A binder for this site on a DUF1877 family protein from Thermomonosporaceae must reconcile two kinds of chemistry. Aliphatic and aromatic side chains, which prefer to be covered, lie among acidic ones, which prefer water or a polar partner, and many belong to loops. The binder that has to accommodate both is a nanobody of 117 residues.

Target sequence: MGVIFEYFRAADRDTARARLLSTPYGTPEPAVDAVDTKGYDPFVVMGRLMALVLNRPWSPDLVSEEIIWPEEPYPENEEDLPEDSPWNSGVVLVELPASFRDAFADVDDYALPWIADQWHRIEELDGGVDAGLALDFIEEFVAFTRRAEQAGDRLYCLMVA

Starting binder sequence: DVQLVESGGGVVQPGGSLRLSCVASGYTVRRMNMGWYRQAPGKEREKVAHIRFEGGTNYADSAKGRFTISRDESKNTVYLQMNSLRPEDTAAYYCRAKILLLKDVYWGQGTLVTVSS

Residues are numbered sequentially along each chain, not by an antibody convention. All structures and binding outcomes here are predictions, with no measurement behind them. Each round mutates the template, the best design up to that point, and is compared with it.

## Round 1: R96H

The mutation R96H replaces Arg96 in the binder's CDR3, which forms a salt bridge with the target's Glu78. By the model's reckoning, the variant is about as good a binder as the template. His96, shorter and mostly uncharged, has no persistent contact with the target. The bridge thus seems dispensable here, perhaps because its attraction only offsets the cost of drawing the charges out of water. The template is unchanged.

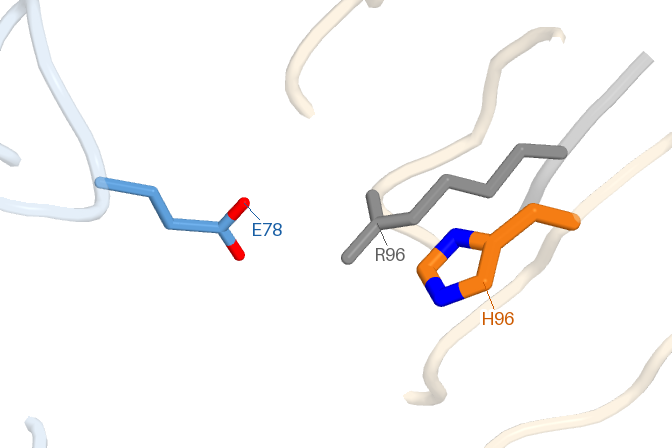
R96H beside the target's Glu78, with the old side chain in gray, the new one in orange and the target in blue. The close-ups each come from a single predicted structure, whose polar contacts are dashed; some don't hold up in repeat predictions, and the text doesn't count them.

## Round 2: N58R

N58R alters Asn58 of CDR2, which grazes the target's Glu76 and Asn77. Due to this mutation, the modeled interaction is undermined, and the template keeps asparagine. Arg58 only brushes Glu76 and forms no salt bridge. A long, charged side chain may be awkward here without a partner, although such slight contacts do not explain the loss.

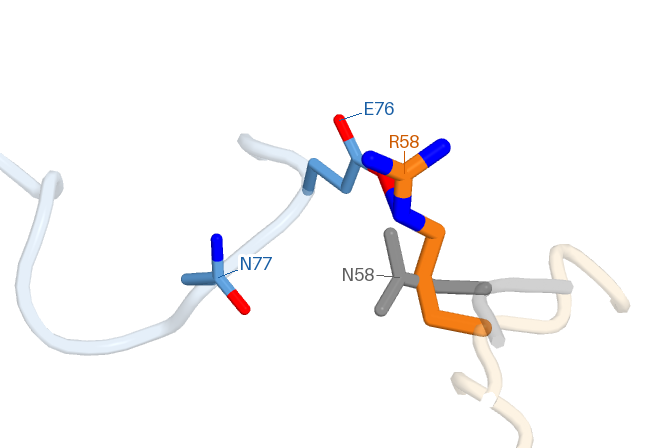
N58R with the target's Glu76 and Asn77.

## Round 3: N58L, L100A, L101Y and L102V

N58L returns to the edge of Glu76 and Asn77, while L100A, L101Y and L102V rework CDR3. The binder's Leu100 rests on the target's Trp87, Leu101 lies against Gly90, Val91, Val92 and Met159, and Leu102 skims Met1, Val3 and Ala161. If we introduce all four mutations, the prediction is steady binding, so none is retained.

Leu58 settles against Glu76, and Ala100 gives up Trp87 but makes a backbone hydrogen bond to Tyr74. Tyr101 keeps the leucine's partners and adds a main-chain hydrogen bond with Gly90, while Val102 remains peripheral. In CDR1, Tyr27 loses Asp41 and Phe43. Gains and losses may cancel.

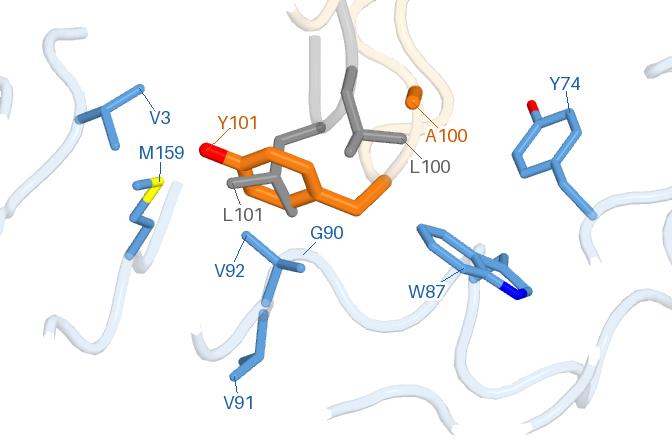
L101Y and L100A among the target's Tyr74, Trp87, Gly90, Val92 and Met159.

## Round 4: N33I

N33I removes a CDR1 amide that hydrogen-bonds to the target's Tyr74 and Glu78. With this mutation, the binder is expected to bind about as tightly, and the template stands. Ile33 leans on Tyr74, and the binder's His50 gains a hydrogen bond to the backbone of Glu76. These contacts plausibly compensate for the lost bonds.

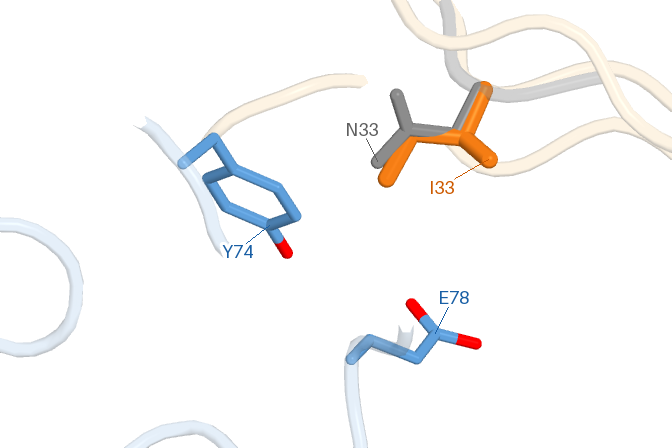
N33I next to the target's Tyr74 and Glu78.

## Round 5: Y27F, R30Q, H50G and L100N

Y27F and R30Q fall in CDR1, where Tyr27 contacts the target's Met1, Asp41 and Phe43, and Arg30 holds Glu65 by a salt bridge and a backbone hydrogen bond. H50G removes a CDR2 side chain with no stable target contact, and L100N replaces the leucine on Trp87. Under these mutations, the predicted affinity moves sharply downward, and the set is discarded.

The variant cannot be placed reliably on the target, so its contacts are unknown. Losing a charge, a nonpolar contact and possibly some internal support could all contribute, but no single mutation can be blamed.

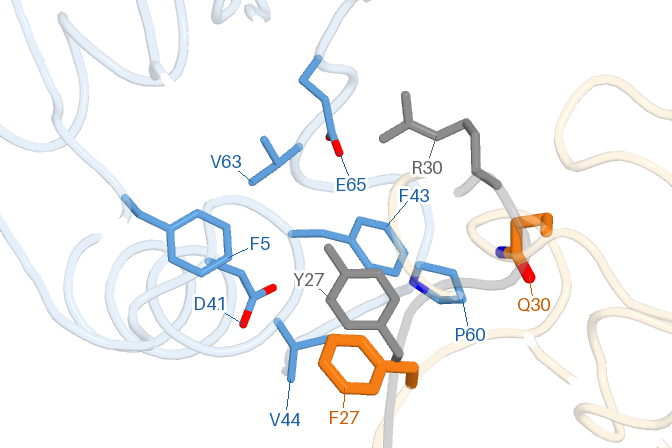
Y27F and R30Q with the target's Asp41, Phe43, Pro60 and Glu65.

## Round 6: N58H

N58H puts an imidazole in place of the CDR2 asparagine that lightly touches the target's Glu76 and Asn77. With this mutation, the computed affinity stays about where it was, as does the template. His58 lies against Glu76, as leucine does in round 3. This margin appears to tolerate mid-sized, largely neutral side chains better than arginine, without rewarding the closer contact.

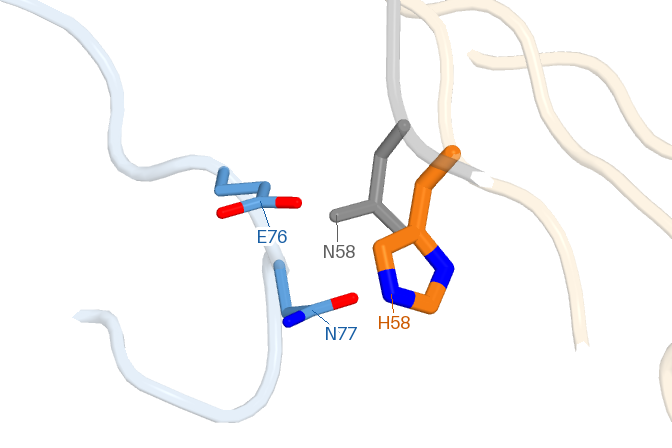
N58H alongside the target's Glu76 and Asn77.

## Round 7: R31M

R31M changes Arg31 of CDR1, which lies on the target's Phe43 and Ile67 and binds Glu65 through a salt bridge and a backbone hydrogen bond. By the model's reckoning, the variant is a stronger binder, and it becomes the template.

Met31 abandons Glu65 and Phe43, keeps Ile67 and reaches Val92 and Met159. These strand residues form a nonpolar patch, which a flexible, uncharged side chain can probably cover more cheaply than arginine can. That benefit seems to outweigh the lost polar bonds, including Arg30's hydrogen bond to the Glu65 backbone. The framework's Ser74 also gains contact with the target's Asp61.

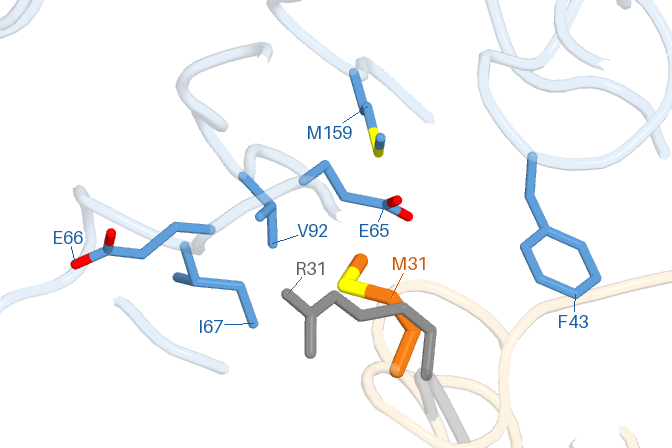
R31M amid the target's Phe43, Glu65, Ile67, Val92 and Met159.

## Round 8: L101V

L101V shortens the CDR3 leucine that covers the target's Gly90, Val91, Val92 and Met159. The modeled interaction is essentially undisturbed by this mutation, which is not adopted here. Val101 exchanges Val91 for Val3, while the binder's Met31 reaches Val94 and Leu102 meets Val3. The patch apparently accepts hydrophobic side chains of differing size.

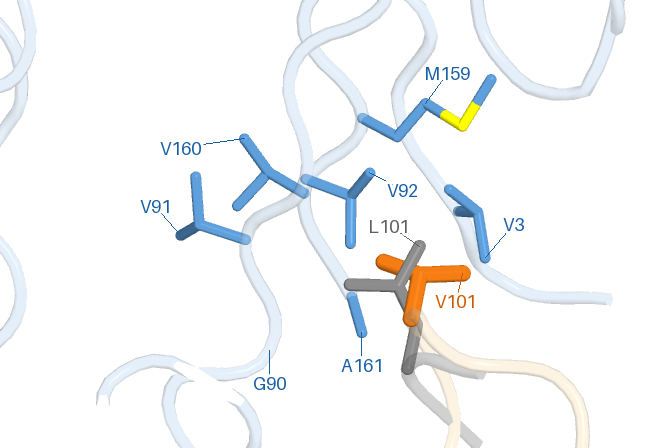
L101V against the target's Val3, Gly90, Val91, Val92 and Met159.

## Round 9: Y27M, F53Y, K98H and L102N

Y27M, F53Y, K98H and L102N span all three CDRs. Beforehand, Tyr27 contacts the target's Met1 and Asp41; Phe53 sits among Ile67, Tyr74 and Trp87; Lys98 grazes Glu78; and Leu102 rests on Met1. If we introduce these mutations together, the model anticipates looser binding, and the template is kept.

Met27 shifts to Val3, Tyr53 loses Trp87, and Asn102 makes only glancing contacts. His98 hydrogen-bonds to Tyr74 and lies against it and Glu78. The greater polarity at 53 and 102 may suit their nonpolar surroundings poorly, but the effects cannot be separated.

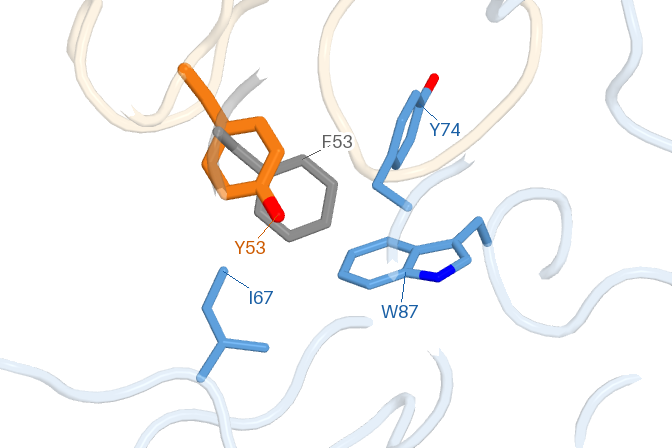
F53Y with the target's Ile67, Tyr74 and Trp87.

## Round 10: I99D

I99D places an acid in CDR3, where Ile99 makes only marginal contact with the target's Met1. With this mutation, the binder is expected to bind more tightly, and Asp99 joins Met31 in the template.

Asp99 has no lasting contact with the target, so the effect is presumably indirect. The binder's Leu101 gains Val3 and Ala161, and Leu102 gains Val3, although Asn33 and Arg52 lose hydrogen bonds to Tyr74 and the Glu76 backbone, respectively. A residue that prefers water may help the loop turn its hydrophobic neighbors toward the target.

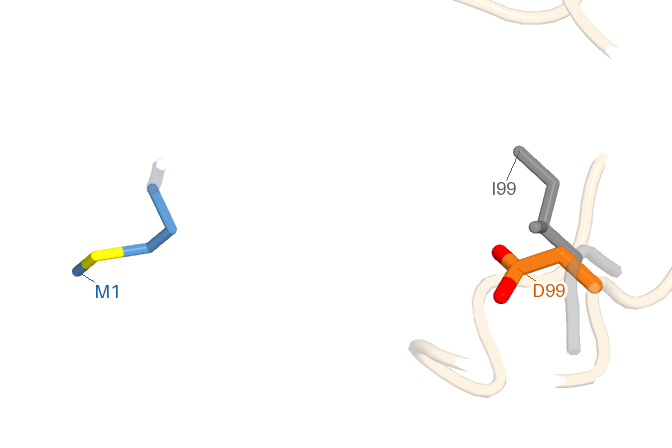
I99D near the target's Met1.

## Round 11: K103R

K103R concerns Lys103 of CDR3, which hydrogen-bonds to the target's Tyr74 and the Trp87 backbone and lies along Asn88. Under this mutation, the predicted affinity hardly moves, and lysine stays. Arg103 still lies along Asn88 and now hydrogen-bonds to it, in place of the former partners. Either long donor seems able to find an acceptor in this loop region.

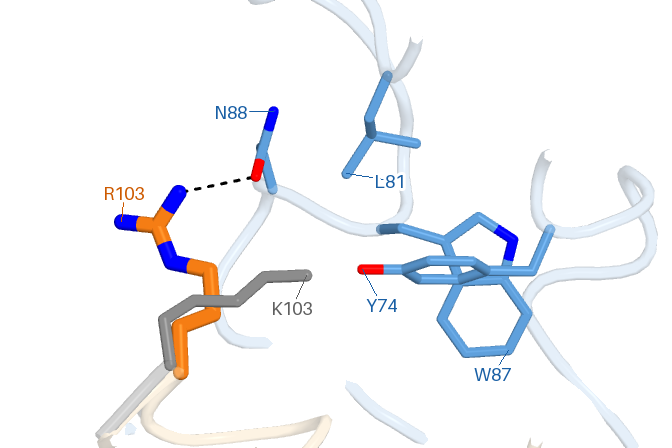
K103R with the target's Tyr74, Trp87 and Asn88.

## Round 12: T28I, R52T, E54N and L101V

T28I changes a CDR1 threonine resting on the target's Phe43. In CDR2, R52T replaces an arginine lying against Tyr74 and Glu76, and E54N a glutamate without a regular partner. L101V revisits the leucine that now spans Val3, Gly90, Val91, Val92, Met159 and Ala161. With these mutations, the computed affinity rises, and all four enter the template.

Ile28 offers Phe43 a wholly nonpolar surface, Thr52 keeps Tyr74, Asn54 brushes that ring, and Val101 trades Val91 for Val160. Tyr27 regains Asp41 and Phe43, and Arg30 bonds to the Pro60 backbone. Better coverage of Phe43 and one less acid facing an acidic target may both help. L101V alone is neutral on an earlier template, and no individual mutation can be credited.

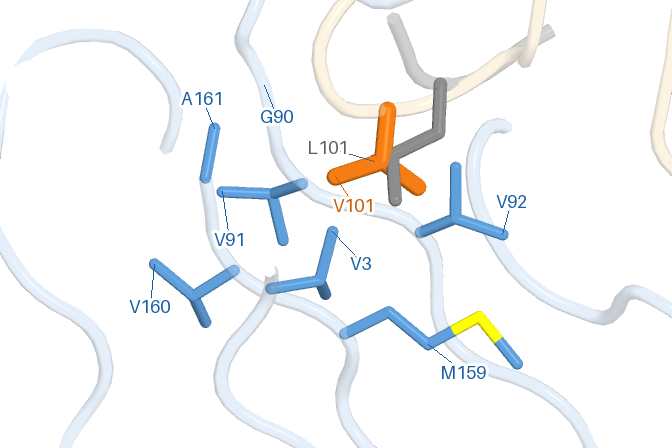
L101V among the target's Val3, Gly90, Val92, Met159, Val160 and Ala161.

## Round 13: G26S, I28L, R30K and R96H

G26S, I28L and R30K alter CDR1, and R96H again replaces the arginine paired with the target's Glu78. Gly26 skims Val44 and Glu124, Ile28 rests on Phe43, and Arg30 bridges to Glu65 while hydrogen-bonding to the backbones of Pro60 and Val63. By the model's reckoning, this variant is a much weaker binder, and it is set aside.

Ser26 remains marginal, Leu28 spreads to Val44 and Pro60, and Lys30 keeps Glu65 and Val63 but loses the Pro60 bond. His96 leaves Glu78, which the binder's Lys98 takes up. Tyr27 loses Phe43, Val101 loses Gly90, and Leu102 loses Gly2. CDR1 may be seated less well, since lysine cannot reproduce arginine's spread of donors, but the contacts do not explain so large a drop.

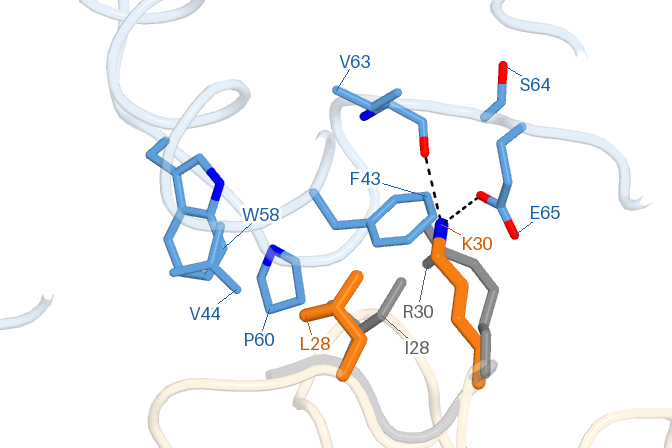
R30K and I28L with the target's Phe43, Val44, Pro60, Val63 and Glu65.

## Round 14: N33K

N33K lengthens and charges CDR1's Asn33, which in this template hydrogen-bonds to the target's Tyr74 and lies against Glu78. Due to this mutation, the modeled interaction is severely undermined, and asparagine is retained.

Lys33 forms a salt bridge with Glu78 but loses Tyr74. Meanwhile, the binder's Arg96 and Lys47 lose their bridges to Glu78 and Glu79, and Asn58 parts from Asn77. A long cation probably crowds an already basic part of the binder and disturbs its fit to this whole stretch of the target.

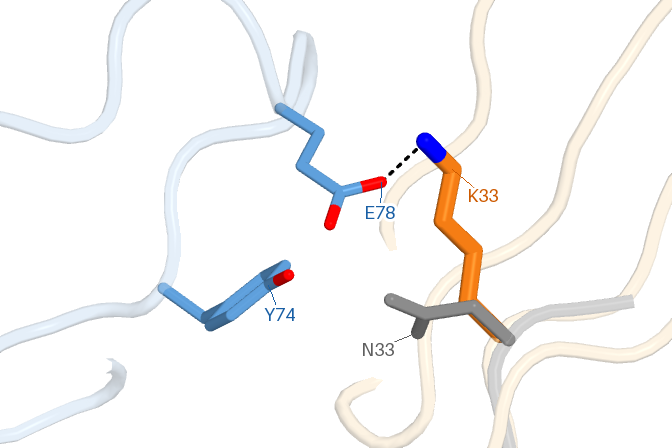
N33K facing the target's Tyr74 and Glu78.

## Round 15: N33D

N33D gives a negative charge to the same asparagine, the partner of the target's Tyr74 and Glu78. If we introduce this mutation, we see steady binding in the model, and the template is unchanged. Asp33 preserves the hydrogen bond to Tyr74, and the binder's Leu100 gains contact with that ring. The like charge near Glu78 carries no evident penalty, perhaps because nearby basic residues offset it. Alongside isoleucine and lysine, this suggests that compactness and contact with Tyr74 matter more than pairing charges.

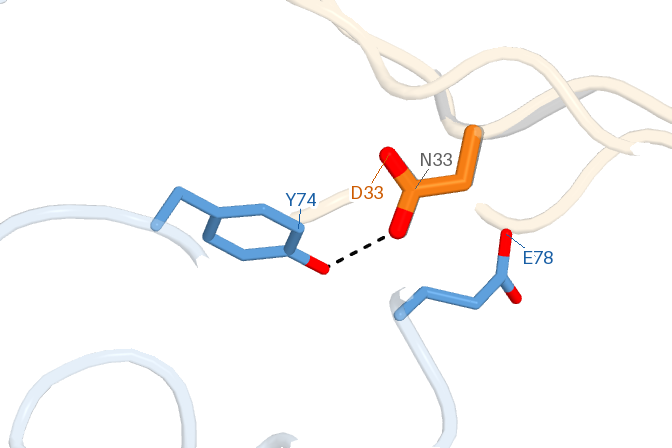
N33D beside the target's Tyr74 and Glu78.

## The final design and what the target favors

The best design overall is the template from round 12, carrying T28I, R31M, R52T, E54N, I99D and L101V. It is predicted to bind far better than the starting nanobody, with a confidently modeled interface.

Final binder sequence: DVQLVESGGGVVQPGGSLRLSCVASGYIVRMMNMGWYRQAPGKEREKVAHITFNGGTNYADSAKGRFTISRDESKNTVYLQMNSLRPEDTAAYYCRAKDLVLKDVYWGQGTLVTVSS

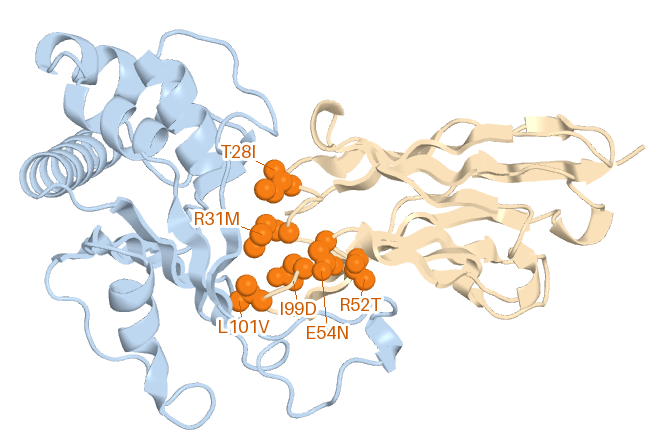
The whole final complex, with the target in pale blue, the binder in pale orange and the side chains that differ from the start as orange spheres.

The predictions favor hydrophobic coverage of the target's strands and of Phe43. The binder's position 31 suits methionine, which lies against Phe43, Ile67 and Met159, and position 101 suits valine or leucine over Val3, Val92 and Ala161, with Leu102 alongside. Tyr27 and Ile28 also cover Phe43, and Phe53 sits among Ile67, Tyr74 and Trp87, though none of these is tested alone. Position 99 does better with aspartate than isoleucine, apparently through the shape of the loop.

Among the polar contacts, the predictions favor a compact residue at 33 that reaches Tyr74, and accept lysine or arginine at 103 beside Asn88. Arg30, which ties Glu65 to nearby backbone carbonyls, is prudent to keep: both variants that replace it fare much worse in the model, albeit with other mutations present. What the predictions discourage is adding positive charge simply because the target is acidic. Lysine at 33 and arginine at 58 both weaken modeled binding, and position 31 does better covering nonpolar surface than holding a salt bridge.